A tyrosine on a loop of the target, a HAD family hydrolase, sits among aromatic and acidic residues at the site where a 94-residue minibinder is modelled. All structures and binding changes described here come from computation, and none from experiment.

Target: MTNASSDTERNIFFDVDYTLLGVDGSLRPLAREILQRLVDDGHQLYIWSGNGIRWRDIRKHDLESLVIDCIEKPVSDYVNAVAIMDVKPDLVVDDDLEIVAALGGVWARTYYFPNSRDTGMEDIYRVIQEWAQHGLSDDPQFRAPSRSL

Starting binder: SRDERRLEKLREMVEQFVEFLEEEFGDISDSKKNRIVRMFLAVYKAGVALFGDDDLDLDVDKFIKENFEGLDPDEAFEALVDIMRKLRRLRRRR

A model of the two together, with the target as the first chain:
């Protein structure tokens, strides 16, 4: 049983606003199911937000068992800010291209207003699966980091 | 309802802000536009959380005039980052 993922930290940092929640705080379609699948796949899930520590929103949506910690996101200068953090992302999921391009991850389609037909979480899951298996993805949403973390 | 009024107000603010970005920065890329809009919304949300006013009545035209006049897109983003840093400092102090 040789699994490359067992030798690599698989810390996945999810943005909250416009990635998991809409502008009104409603949960993106399939978010709970997809986060559960990622945990079942063996990933370590963290939440980070520019609007503080988001445990209240995580608990509101019954997500707390799926998430290891909630962290406040750096405002800018992501590579340097991450370098001094206790826990570092192996992959970020965010609708902000600049942070994704800096740290490597999935550029999620922005989810502002409730939309029951949104497929963004399914797209995120697919890209993460490809990354977990191959170390990268050919999907246009995927970005390799500008530097190694 | 109260939640419906908040969502409608937020939609109107976002639409006004996007309209400004498109008019002022005509050929701005979708990714850069989105980056500015999401930072604007982060600033708004931080302001609501800090001052405890669920119905914060932001005048978008005034906000733009006071903070973005004469700036290019990168400078506009940095202005929002500066405001966010100030709001974070206020949140941490007691």
């Amino acid at each position: 049983m040789t699994n490359a993922s067992s030798d690599t930290e698989r810390n996945i940092f999810f943005d909250v606003d416009y990635t998991l929640l809409g502008v009104d705080g409603s949960l993106r379609p399939l978010a709970r199911e997809i986060l559960q699948r990622l945990v079942d796949d063996g990933h370590q899930l963290y939440i980070w937000s520019g609007n503080g520590i988001r445990w209240r929103d995580i608990r509101k949506h019954d997500l707390e068992s799926l998430v290891i910690d909630c962290i406040e996101k750096p405002v800018s200068d992501y590579v340097n800010a991450v370098a001094i953090m206790d826990v570092k992302p192996d992959l970020v999921v965010d609708d902000d291209l600049e942070i994704v391009a800096a740290l490597g991850g999935v550029w999620a389609r922005t989810y502002y207003f409730p939309n029951s037909r949104d497929t963004g979480m399914e797209d995120i899951y697919r890209v993460i699966q490809e990354w977990a298996q191959h170390g990268l993805s050919d999907d246009p949403q995927f970005r390799a980091p500008s530097r190694s973390l | 309802s109260r939640d419906e009024r908040r969502l409608e107000k937020l939609r109107e603010m976002v639409e006004q802000f996007v309209e400004f970005l498109e008019e002022e920065f005509g050929d701005i890329s979708d990714s850069k536009k989105n980056r500015i809009v999401r930072m604007f919304l982060a600033v708004y949300k931080a302001g609501v959380a800090l001052f405890g006013d669920d119905d914060l009545d932001l005048d978008v035209d005034k906000f733009i005039k006071e903070n973005f006049e004469g700036l290019d897109p990168d400078e506009a983003f940095e202005a929002l980052v500066d405001i966010m840093r100030k709001l974070r400092r206020l949140r941490r102090r007691r």

Each mutant is built on the best binder so far, called the template, and compared with it. Edits always refer to binder residues.

Does the L10V, L41Y mutant outperform the template at binding? Binder Leu10, in helix 1, rests on target Val23, and binder Leu41, in helix 2, on target Tyr18 and Tyr112.

No, it is predicted to underperform, and no reliable bound structure emerges. Valine may be too short or tyrosine too bulky, but their effects cannot be separated.

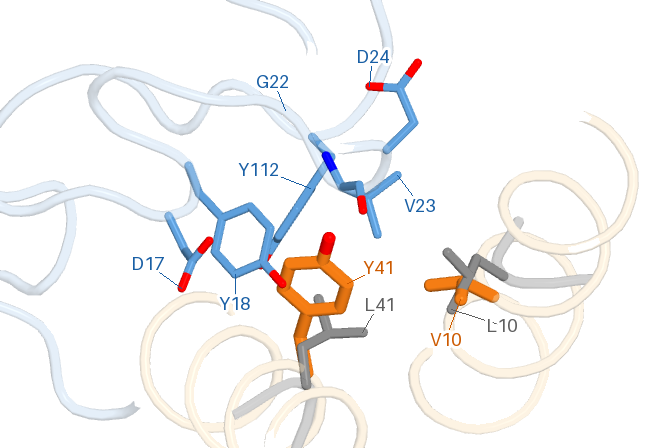
L10V and L41Y on the template's pose near target Tyr18, Val23 and Tyr112, with old side chains gray, new ones orange and target residues blue. Throughout, dashed lines are the polar contacts of just the one model drawn; the description keeps to bonds found in a majority of the models.

Is R38K an upgrade? In helix 2, binder Arg38 forms salt bridges with target Asp15, Asp94 and Asp95, hydrogen-bonds to the Asp17 backbone and touches Tyr18 and Asp96, with the target's like-charged Lys73 close by.

Yes, a large predicted upgrade, and it becomes the template. The binder shifts, with Lys38 pairing with target Asp95 and lying against Tyr18 and Tyr112. Binder Leu10 now reaches target Phe113, while binder Lys45 hydrogen-bonds to the target's Val23 backbone and leaves the vicinity of Arg54. The smaller charged group probably lets the binder settle with less repulsion, even though salt bridges are given up.

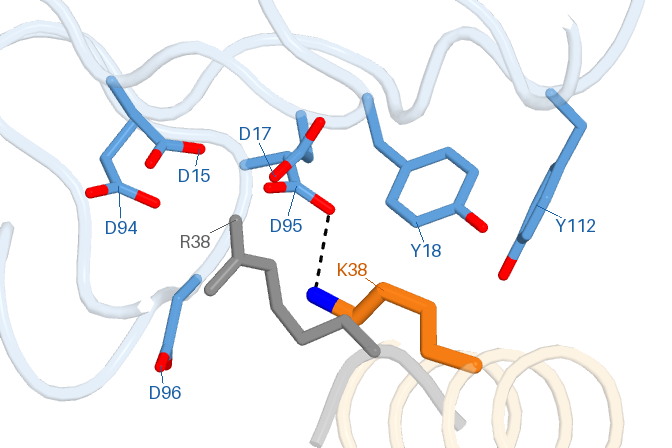
R38K with target Tyr18, Asp95, Tyr112 and nearby aspartates.

Would V37T with L41E leave the binder gripping the target any differently? Binder Val37 and Leu41, in helix 2, both touch target Tyr112, and the leucine also meets Tyr18 and Val23.

Yes, far more weakly in the prediction, with no convincing placement on the target. Both edits make a nonpolar surface more polar, and burying glutamate's charge would probably be costly.

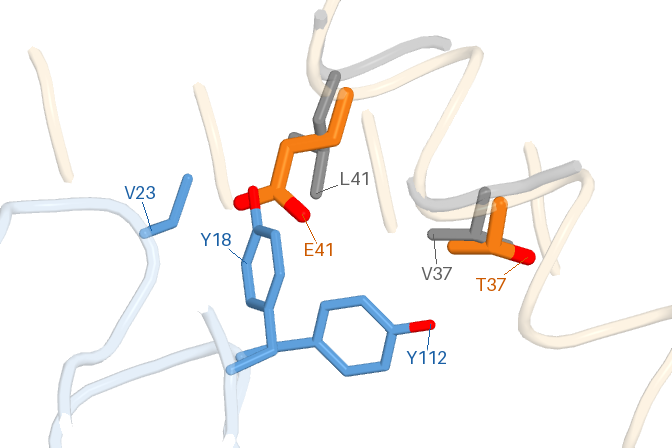
V37T and L41E on the template's pose, with target Tyr18, Val23 and Tyr112.

Is N34Y with K45Y expected to enhance or reduce affinity? Along helix 2, binder Asn34 hydrogen-bonds to target Thr110 and Tyr112, and binder Lys45 to the backbone of target Val23.

It is expected to reduce affinity sharply, and the complex becomes uncertain. Bulky rings may be unable to reproduce those hydrogen bonds, though neither edit can be blamed individually.

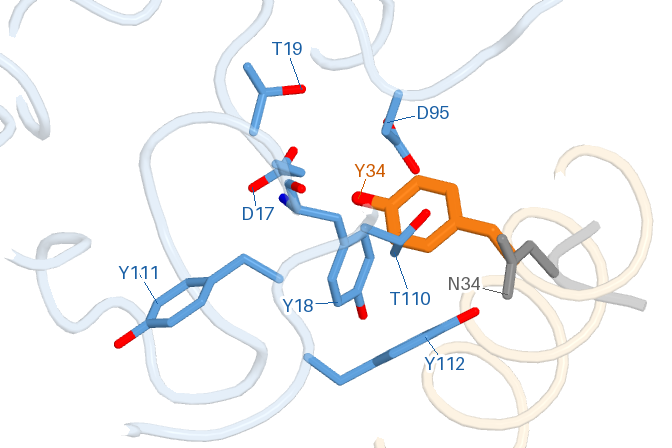
N34Y on the template's pose, near target Asp95, Thr110 and Tyr112.

Does the D53E mutant outperform the template? Binder Asp53 lies in a loop and has no lasting contact with the target.

No, its computed binding falls short of the template's. Glu53 finds no steady partner either, so the contacts do not explain the loss.

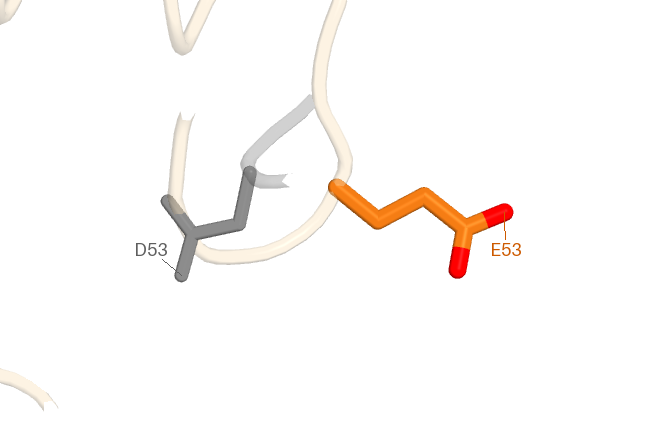
D53E, with the old binder laid onto the new pose and no target residue nearby.

Is L7K an upgrade? Binder Leu7, in helix 1, nestles against target Asp24, Phe113 and Pro114.

No, it is a steep predicted downgrade, and the binder cannot be placed reliably. Although an aspartate is nearby, lysine's charge probably suits the phenylalanine and proline rings poorly.

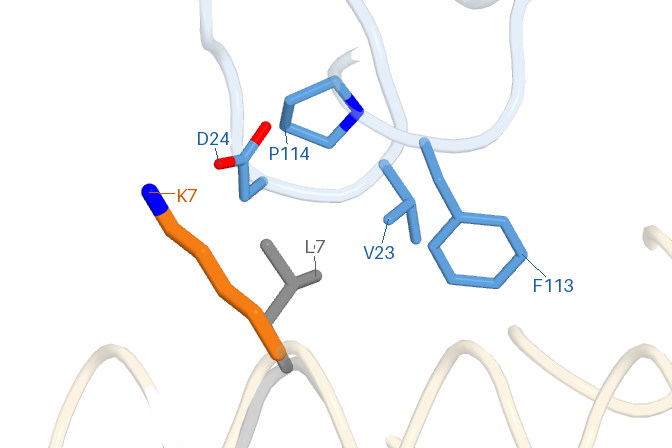
L7K on the template's pose, beside target Asp24, Phe113 and Pro114.

Would D30E make the binder hold the target any differently? Binder Asp30 belongs to helix 2 but does not consistently touch the target.

Yes, it is predicted to bind more strongly, and D30E joins the template. Glu30 makes no regular contact either, so the interface offers no explanation. Glutamate generally favors helices more than aspartate does and may steady this one.

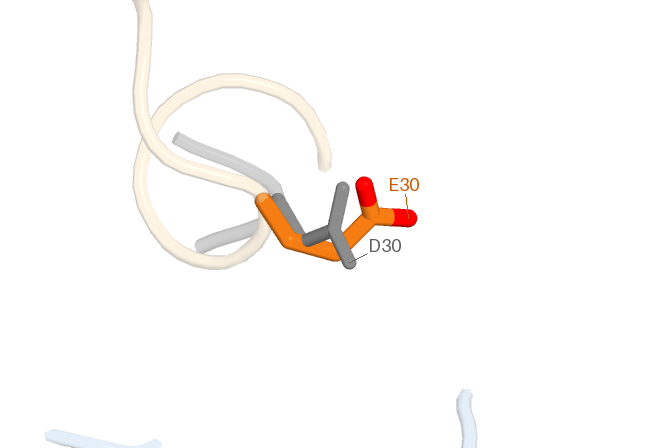
D30E, with no target residue close enough to draw.

Is D53E, made now alongside Glu30, expected to be affinity-enhancing or affinity-reducing? The binder's loop residue Asp53 still lacks a steady target partner.

It is expected to be neither, and the template stays as it is. Glu53 again does not engage the target, and the contacts leave unclear why the same edit did harm earlier.

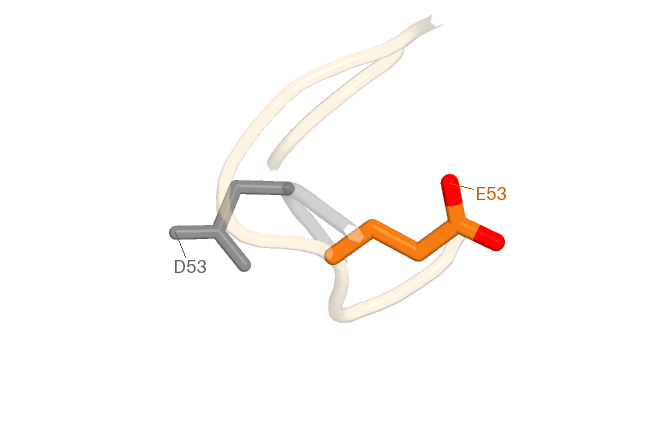
D53E, with no target residue in view.

Does the K38F mutant outperform the template at binding? Binder Lys38, in helix 2, leans on target Tyr18 and forms a salt bridge with Asp95.

No, it is predicted to underperform badly, with no trustworthy bound arrangement. Phenylalanine cannot pair with aspartate, as both lysine and arginine can, which suggests that this acidic spot needs a positive charge.

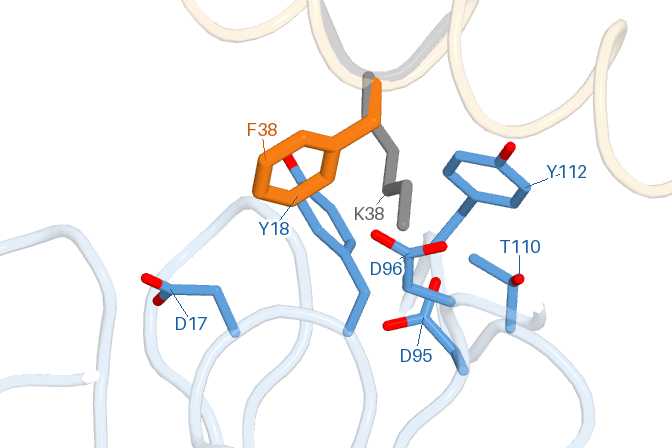
K38F on the template's pose, among target Tyr18, Asp95 and Tyr112.

Is L41M an upgrade? From helix 2, binder Leu41 presses against target Tyr18, Val23 and Tyr112.

No, it is a downgrade in modelled binding. Met41 keeps the same partners, but packing is lost between binder Asn34 and target Tyr112, and between binder Lys38 and target Asp95. The longer, unbranched side chain may subtly unseat the helix.

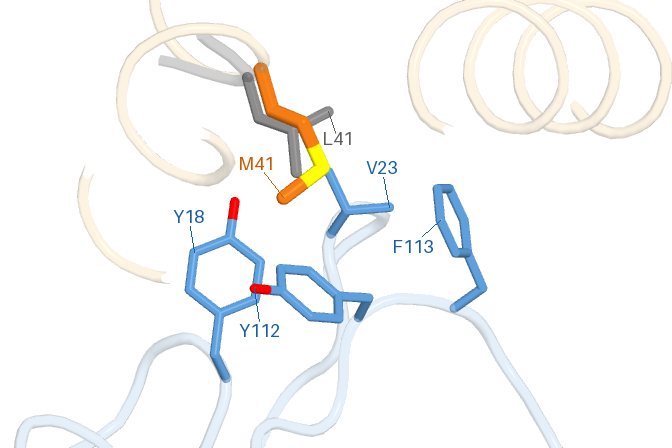
L41M against target Tyr18, Val23, Tyr112 and Phe113.

Would L7I with L41E change how tightly the binder holds on? Its Leu7, in helix 1, touches target Asp24, Phe113 and Pro114, while its Leu41, in helix 2, covers target Tyr18, Val23 and Tyr112.

Yes, predicted binding is much weaker, and no dependable complex results. Both mutants carrying L41E fare poorly, which casts suspicion on a buried charge, but neither tests that edit alone.

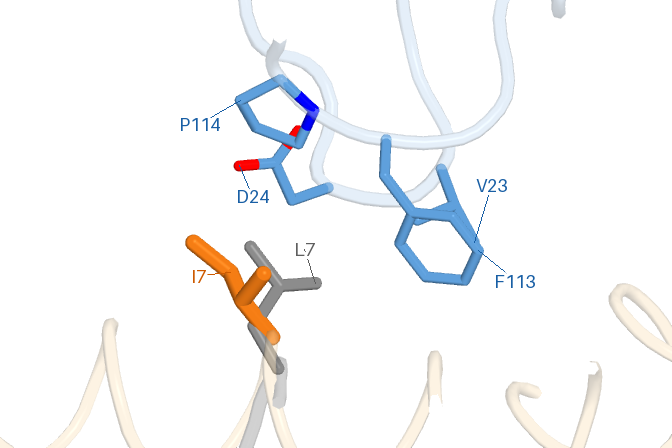
L7I on the template's pose, near target Asp24, Phe113 and Pro114.

Is R35K with D72S expected to enhance or reduce affinity? Binder Arg35, in helix 2, forms a salt bridge with target Glu98, whereas binder Asp72, in a loop, has no persistent target contact.

It is expected to enhance affinity, and both edits enter the template. Lys35 keeps the bridge to target Glu98, and Ser72 gains no steady partner. The contacts do not account for the improvement, which could come from either edit or both.

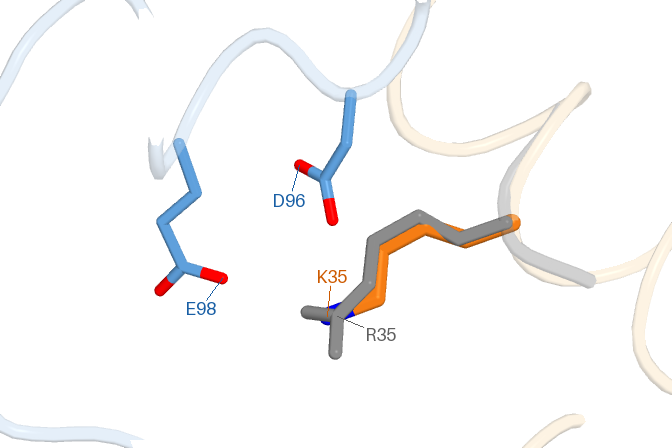
R35K beside target Asp96 and Glu98.

Does the L41N mutant outperform the template? In helix 2, binder Leu41 still sits against target Tyr18, Val23 and Tyr112.

No, it underperforms by a wide margin in the prediction, and its position on the target is unresolved. Asparagine branches like leucine but is polar, so it would probably shed water here without gaining hydrogen bonds in return. The milder loss with nonpolar methionine fits this reading.

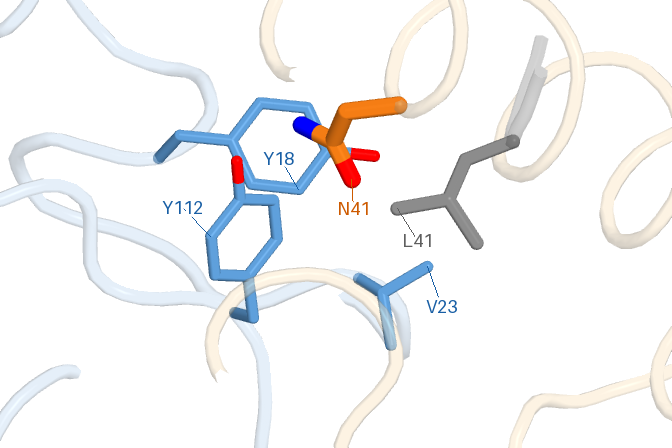
L41N on the template's pose, with target Tyr18, Val23 and Tyr112.

Is L7Y an upgrade? Binder Leu7 links helix 1 to target Asp24, Phe113 and Pro114.

No, it is a large computed downgrade. Tyr7 retains only target Asp24, and binder Ser31 loses touch with target Leu97. The ring seems too large for leucine's niche and may tilt the binder.

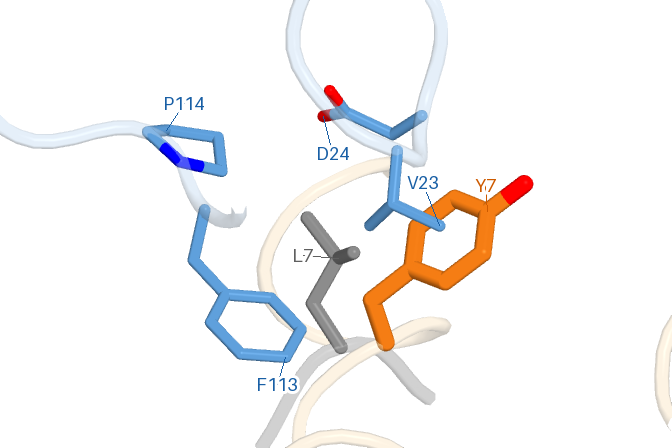
L7Y with target Val23, Asp24, Phe113 and Pro114.

Would L7S leave binding any different from the template's? It replaces the same helix 1 leucine that meets target Asp24, Phe113 and Pro114.

Yes, binding is predicted to be far weaker, with no clear docking position. Serine is probably too small and polar to cover the target's rings. Taken with lysine and tyrosine, it suggests that both size and nonpolar character matter here.

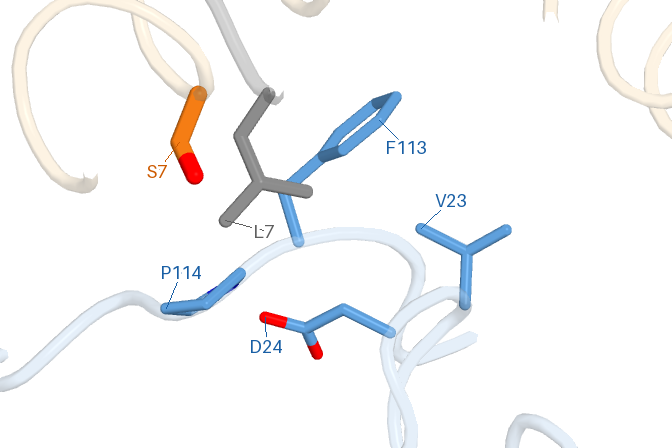
L7S on the template's pose, facing target Asp24, Phe113 and Pro114.

Is L10A with R11Q expected to be affinity-enhancing or affinity-reducing? Binder Leu10 and Arg11, in helix 1, both lie against target Phe113, and the leucine also touches Val23.

It is expected to be strongly reducing, and the bound structure is left in doubt. Shorter side chains may uncover target Phe113, although each edit's share is unknown.

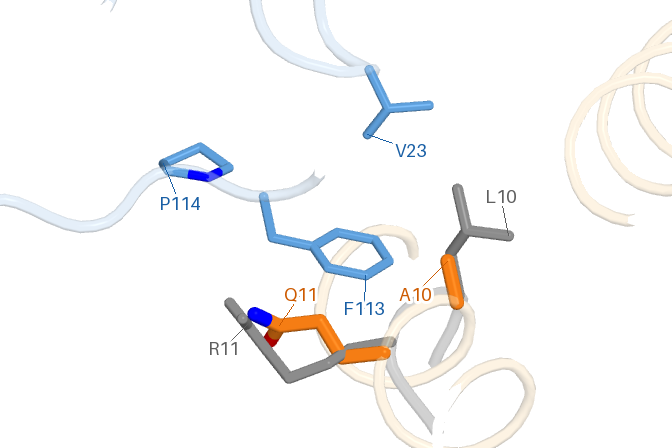
L10A and R11Q near target Val23, Phe113 and Pro114.

Which binder comes out best? The one carrying D30E, R35K, R38K and D72S, which is predicted to bind far better than the start and has a confidently modelled interface.

Its sequence: SRDERRLEKLREMVEQFVEFLEEEFGDISESKKNKIVKMFLAVYKAGVALFGDDDLDLDVDKFIKENFEGLSPDEAFEALVDIMRKLRRLRRRR

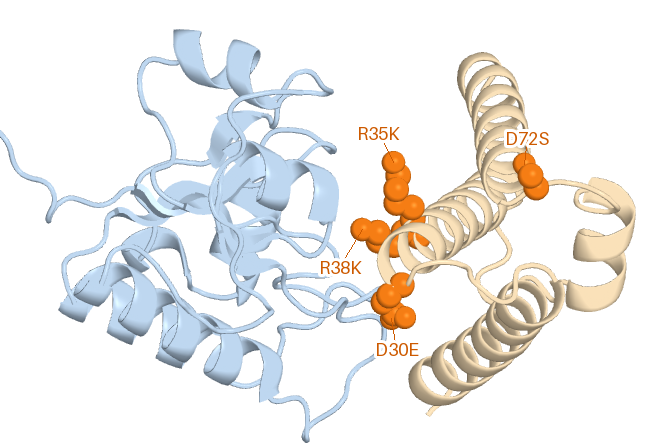
The whole final complex, with the target pale blue, the binder pale orange and side chains that differ from the start as orange spheres.

What does this target want from a binder? On helix 1, the predictions favor leucines at 7 and 10, which join Arg11 and Val14 around target Phe113. On helix 2, they favor leucine at 41 against target Tyr18, Val23 and Tyr112, and lysine at 38, over arginine or phenylalanine, to pair with target Asp95.

The favored binder also keeps nonpolar Val37 on target Tyr112, Asn34 hydrogen-bonded to target Thr110 and Tyr112, Lys35 paired with target Glu98, and Lys45 at the backbone of target Val23. These binder positions, like 10 and 11, change only in paired edits, so their individual needs are less certain. Outside the direct contacts, glutamate is favored over aspartate at 30.

The predictions argue against charged, small polar or bulky aromatic side chains at binder position 7, polar ones or even methionine at 41, and an aromatic ring in place of the positive charge at 38.